Client: Which surface of the target does this minibinder cover?

Consultant: It lies across strands of the putative mRNA interferase YoeB, reaching the flanking helices and the C-terminal tail.

Client: Here is the target: MNFATRLDLNKRPKKKAKSKTRRESVFQTEFREDLKYWVETDRKAALRIFQLIEAIMRDPFQGIGKPEPLKFLGSGVWSRRITQEHRIVYVVGHERVDFVQARYHY

And the 71-residue starting binder: MKLEEAVEKVKKGEMLVKNLLREIPEYKDVYERVKDKPKLFSKVLSYMIILLQLKSPEEVLKQVEKIVESQ

How do we judge mutations in the binder?

Consultant: Each variant is built on and compared with the best design so far, the reference. Every structure, and every gain, loss or lack of change, is computed rather than measured.

Client: What does Leu16Lys do?

Consultant: It is predicted to weaken binding. This loop leucine rests against the target's Thr29, Glu30 and Glu33. Lysine might seem suited to those acids, but the variant cannot be placed reliably, so leucine's nonpolar packing may matter more.

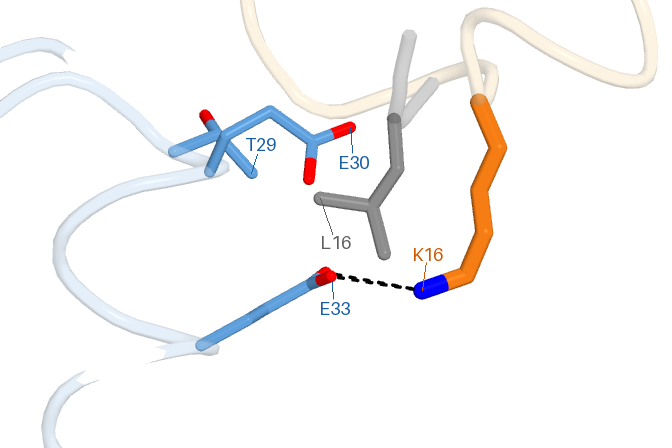
Leu16Lys beside Thr29, Glu30 and Glu33, with the old side chain gray, the new orange and target residues blue. Throughout, dashed lines are the polar contacts of just the one model drawn; the text counts only contacts that most of the models share.

Client: And Lys18Arg with Lys43Asp?

Consultant: The pair is expected to enhance affinity and becomes the reference. In helix 2, Arg18 keeps lysine's salt bridges to target Glu30 and Asp34, adding hydrogen bonds to His105 and the Glu30 backbone. In helix 4, previously unengaged position 43 now meets target Phe72 and forms a salt bridge with Arg87. Either mutation could be responsible.

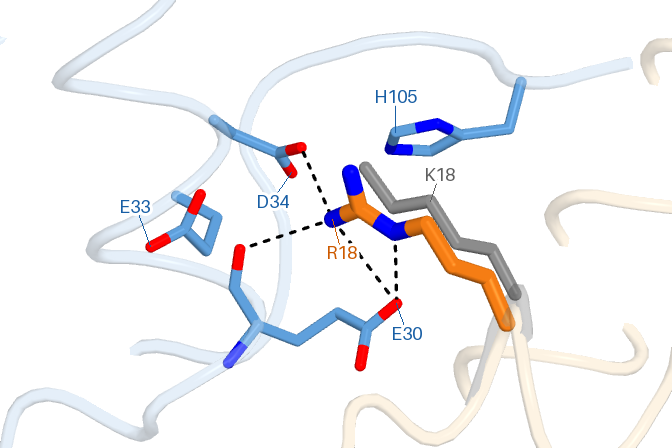
Lys18Arg among target Glu30, Asp34 and His105.

Client: What about Pro38Val with Ser42Phe?

Consultant: Predicted binding weakens sharply. In the reference's helix 4, Pro38 lies against target Tyr106, while Ser42 touches Tyr104 and hydrogen-bonds to the His105 backbone. The variant has no dependable placement. Phenylalanine may crowd the site, though the mutations' effects cannot be separated.

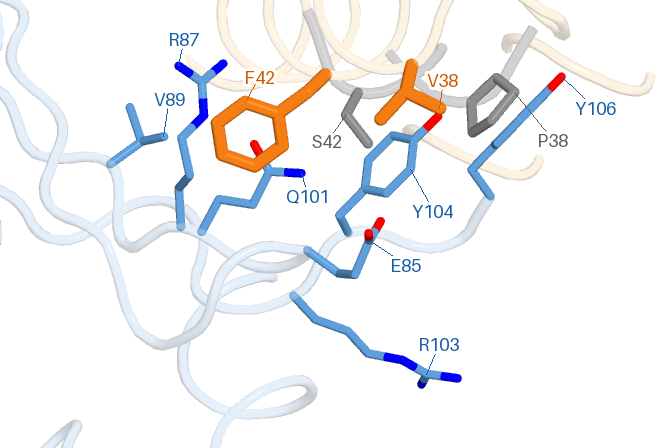
Ser42Phe and Pro38Val near target Arg87, Gln101, Tyr104 and Tyr106.

Client: How does Gln53Lys fare?

Consultant: It is predicted to strengthen binding and is carried forward. The loop glutamine only grazes target Gln28, whereas the longer lysine hydrogen-bonds to it. That bond presumably outweighs the nearby positive charge of target Arg96.

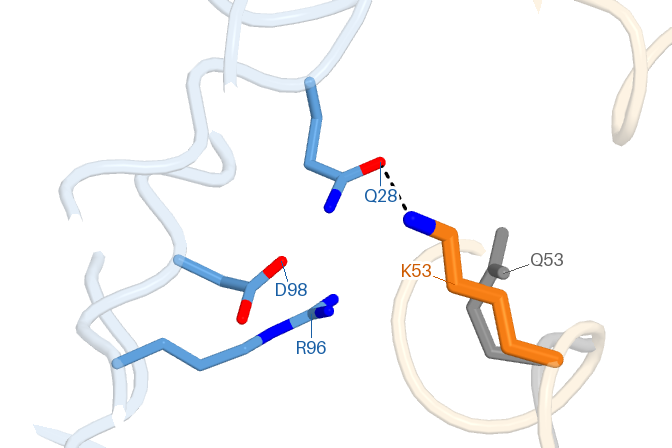
Gln53Lys with target Gln28, Arg96 and Asp98.

Client: Pro38Tyr together with Ile50Leu?

Consultant: These are expected to reduce affinity. Tyr38 still reaches target Tyr106, but position 50, in helix 4, trades target Val77 and Val91 for Val100. Binder Arg18 also loses its hydrogen bonds to His105 and the Glu30 backbone. Leucine's different branching may fit less well, but Tyr38 could share the blame.

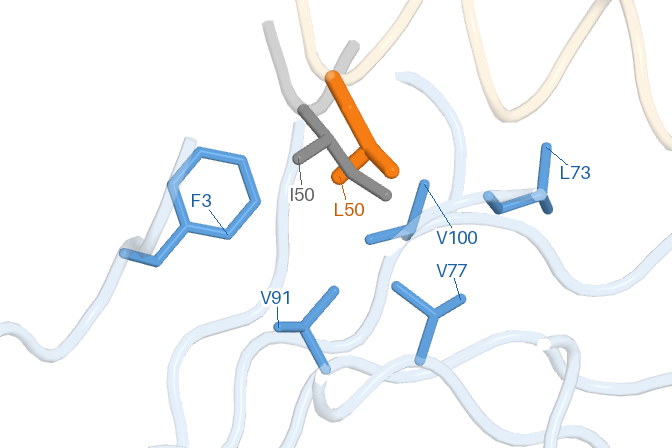
Ile50Leu among target Val77, Val91 and Val100.

Client: What happens with Leu20Phe?

Consultant: Binding is predicted to weaken. Neither residue at this helix 2 position steadily touches the target, yet binder Arg18 loses its bond to the Glu30 backbone, and binder Ile49 leaves Gln101. The ring may disturb the binder's own packing.

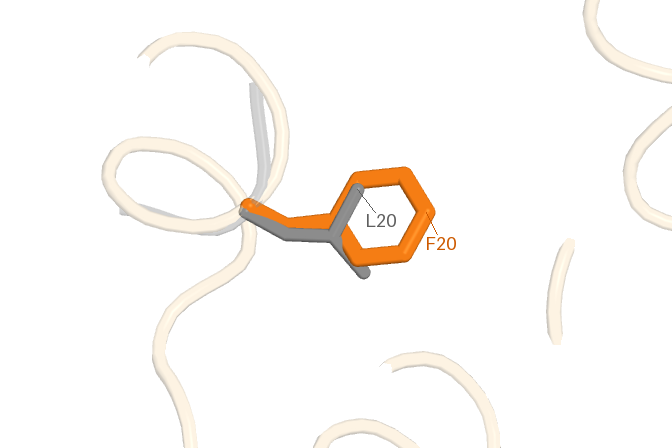
Leu20Phe, with no target residue close enough to draw.

Client: And Pro38Ile with Ile50Tyr?

Consultant: Expected affinity falls steeply. No trustworthy complex emerges to replace the contacts of Pro38 with target Tyr106 and Ile50 with target Val77 and Val91. Tyrosine may be too large and polar for that valine patch, although its effect is not isolated.

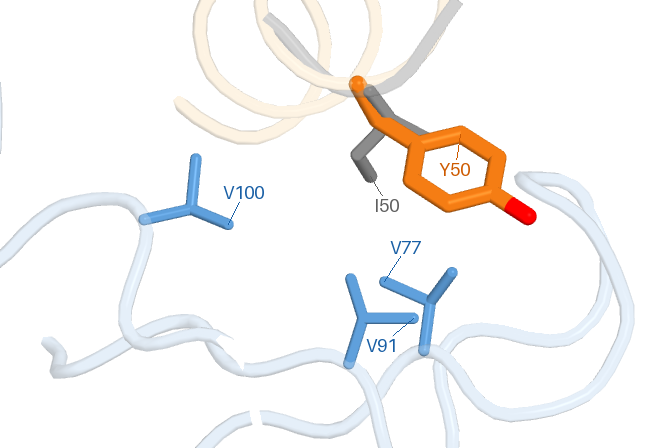
Ile50Tyr facing target Val77, Val91 and Val100.

Client: What about Arg18Lys with Tyr47Ile?

Consultant: This variant is predicted to weaken binding. Ile47, in helix 4, preserves tyrosine's contact with target Leu73. Lys18 keeps its backbone bond to target Glu30 but loses the salt bridges and His105. That suggests arginine matters, though lysine makes those bridges in the starting design and Tyr47Ile may contribute.

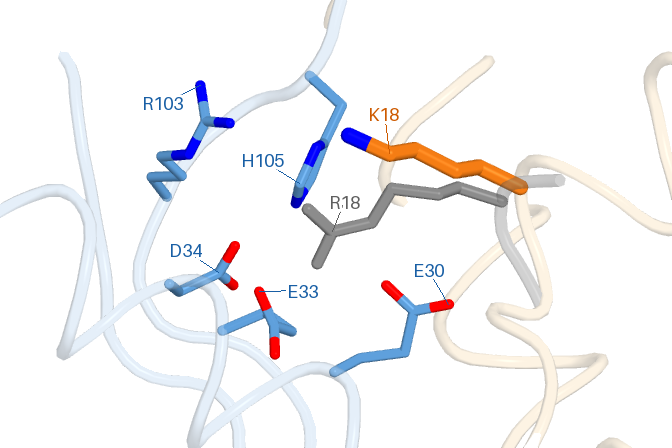
Arg18Lys near target Glu30, Asp34, Arg103 and His105.

Client: Pro38Asn alone?

Consultant: It is expected to reduce affinity greatly. Asparagine gives up proline's contact with target Tyr106, and binder Arg18 loses hold of His105 and the Glu30 backbone. Proline's compact, rigid ring probably helps seat the target's tail, consistent with the earlier variants at this position.

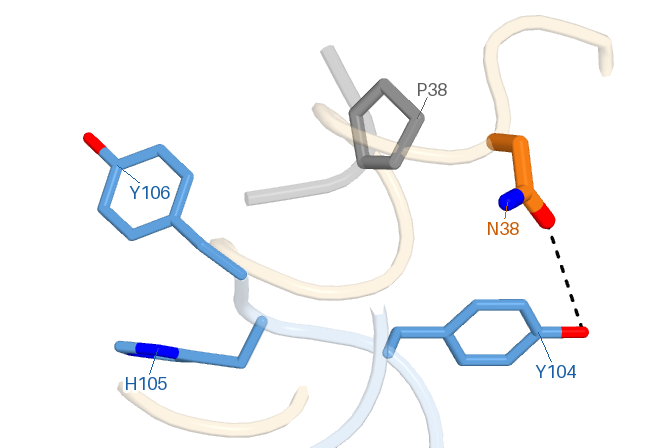
Pro38Asn beside target Tyr104, His105 and Tyr106.

Client: What does Leu51Tyr do?

Consultant: It is predicted to strengthen binding greatly, giving a new reference. Leucine here in helix 4 has no steady partner, whereas tyrosine hydrogen-bonds to the backbone of target Leu73, plausibly anchoring this end of the helix. Binder Pro38, Ser42 and Ile50 gain contacts with target Tyr104, Gln101 and Val100, respectively, although some with His105 and Tyr106 disappear.

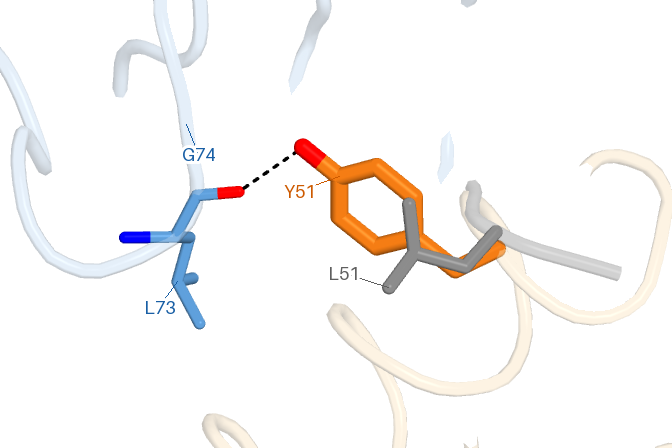
Leu51Tyr next to target Leu73 and Gly74.

Client: How about Gly13Asp with Ile49Tyr?

Consultant: A large reduction in affinity is expected. In the reference, loop residue Gly13 brushes target Thr29, and Ile49, in helix 4, nestles among Gln28, Glu30, Val100 and Gln101. The variant's placement is uncertain. Tyrosine may overfill that space, or aspartate may strain the loop.

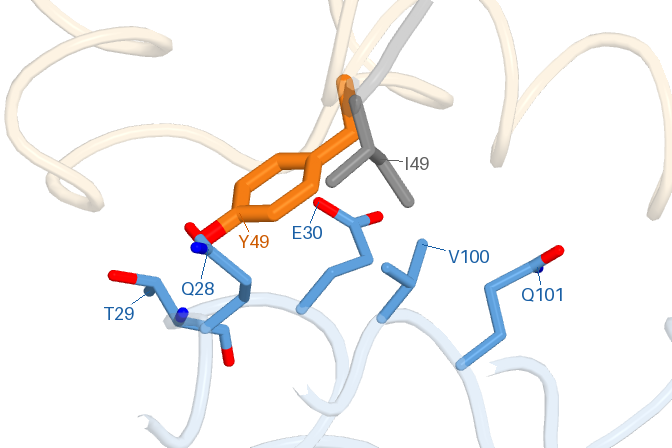
Ile49Tyr, overlaid on the reference's pose, with target Gln28, Glu30, Val100 and Gln101.

Client: And Asp36Gly with Phe41Tyr?

Consultant: Predicted binding stays about the same, so the reference stands. Gly36 gives a previously unengaged loop position a backbone hydrogen bond to target Tyr106. Tyr41, in helix 4, keeps target His105 and adds Tyr106. However, binder Arg18 loses contacts with Glu30, including the salt bridge, perhaps cancelling the gains.

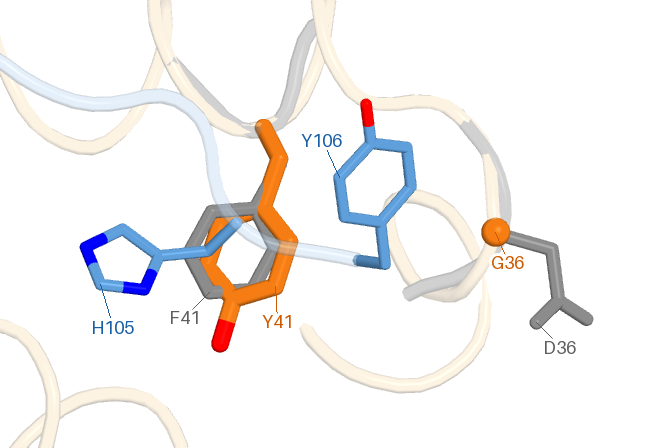
Phe41Tyr and Asp36Gly beside target His105 and Tyr106.

Client: What about Val17Pro?

Consultant: It is expected to reduce affinity. At the start of helix 2, Val17 hydrogen-bonds through its backbone to target Glu30. Proline still touches Glu30 but has no amide hydrogen to donate, which likely explains the loss.

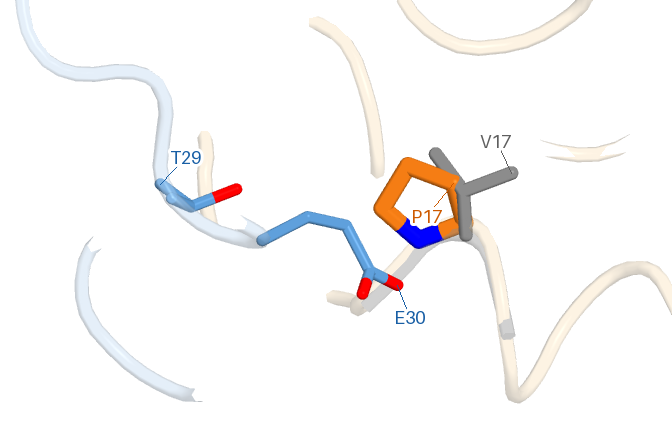
Val17Pro near target Thr29 and Glu30.

Client: Ile24Met?

Consultant: Weaker binding is predicted. Neither side chain at this loop position steadily engages the target, so the contacts offer no explanation.

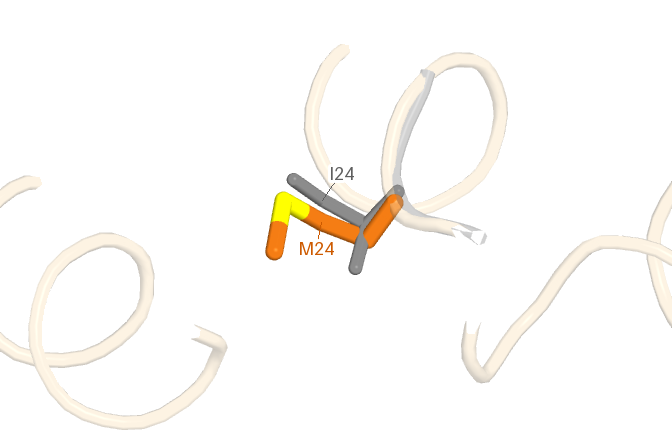
Ile24Met, with no target residue near enough to show.

Client: And Val17Ala with Phe41Tyr?

Consultant: Affinity is expected to be essentially unchanged, and neither mutation is kept. Ala17 preserves the backbone bond to target Glu30 and Tyr41 stays against His105, though binder Leu45 leaves Gln101. Taken with proline's result, this suggests that position 17 works mainly through its backbone.

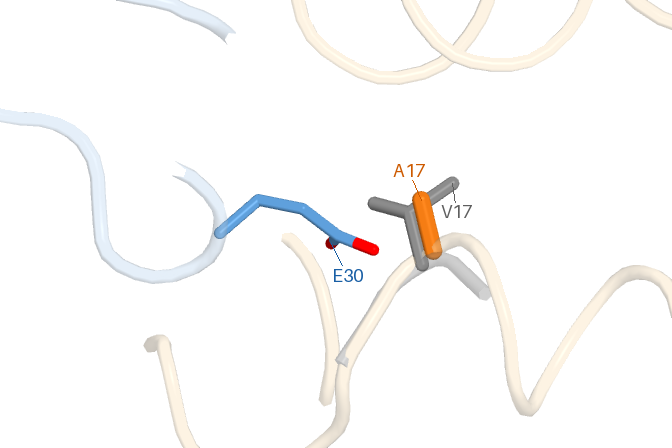
Val17Ala beside target Glu30.

Client: What does Leu20Phe do in the present reference?

Consultant: Again it is predicted to weaken binding, still without steady target contact. Binder Arg18 gains a hydrogen bond to His105 while binder Leu45 loses Gln101, so the effect once more looks indirect.

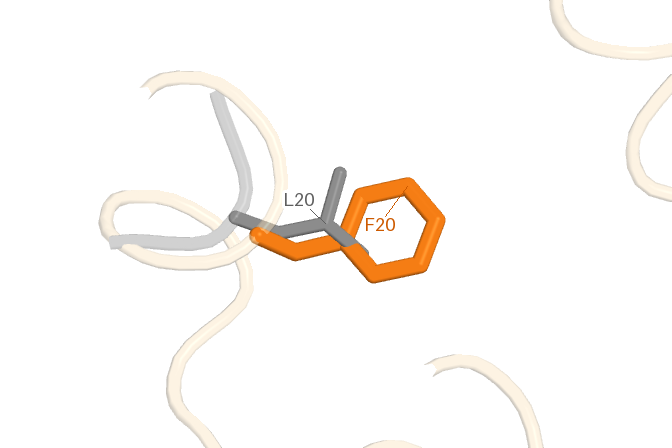
Leu20Phe, with no target residue within drawing range.

Client: Tyr51Glu with Lys53Tyr?

Consultant: Together they are expected to reduce affinity substantially. They replace the side chains that hydrogen-bond to the target's Leu73 backbone and Gln28, and no reliable arrangement results. Glutamate cannot ordinarily donate a hydrogen bond as tyrosine does, but either mutation could be at fault.

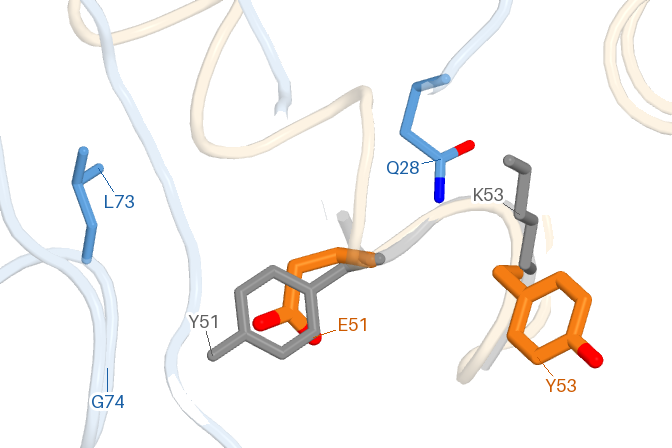
Tyr51Glu and Lys53Tyr, overlaid on the reference's pose, with target Gln28, Leu73 and Gly74.

Client: And Leu16His?

Consultant: Binding is predicted to weaken greatly. Histidine retains target Glu33 but loses leucine's contacts with Thr29 and Glu30, and binder Arg18 also loses some grip on Glu30. As with lysine, a polar side chain seems a poor substitute here.

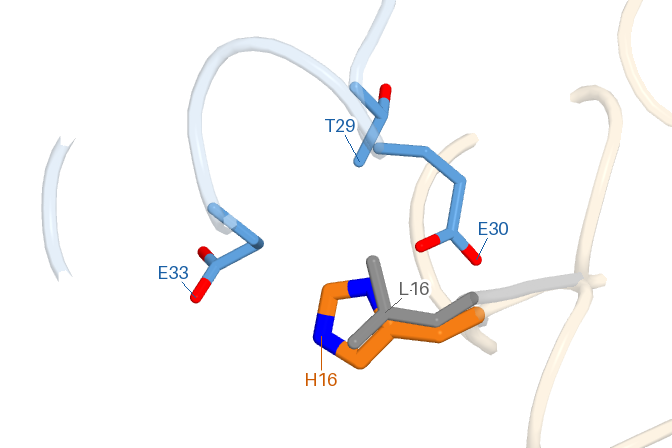
Leu16His against target Thr29, Glu30 and Glu33.

Client: Which design is best overall?

Consultant: The one carrying Lys18Arg, Lys43Asp, Leu51Tyr and Gln53Lys. Its interface is confidently modelled, and it is predicted to bind far more strongly than the starting design: MKLEEAVEKVKKGEMLVRNLLREIPEYKDVYERVKDKPKLFSDVLSYMIIYLKLKSPEEVLKQVEKIVESQ

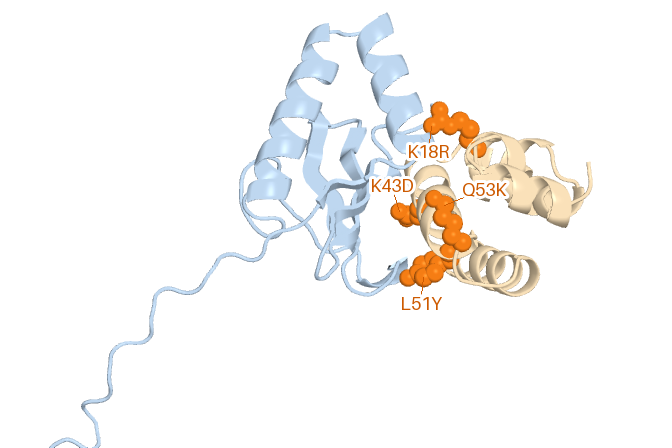
The final complex, with the target pale blue, the binder pale orange and mutated side chains as orange spheres.

Client: So what does this target want from a binder?

Consultant: At the target's acidic helix, the predictions favor nonpolar leucine at binder position 16, a free backbone amide at 17 and arginine at 18. That arginine's benefit comes paired with aspartate at 43, opposite target Arg87.

Along binder helix 4, they favor proline at 38 against the aromatic tail, small polar serines at 42 and 46, and isoleucines at 49 and 50 over the strands, though only the proline is tested alone. Tyrosine at 51 and lysine at 53 add hydrogen bonds to the target's Leu73 backbone and Gln28, while 41 appears to accept phenylalanine or tyrosine.

They disfavor lysine or histidine at 16, proline at 17 and, less certainly, aromatic bulk at 42, 49 or 50. Even away from the interface, they favor leaving binder Leu20 and Ile24 alone.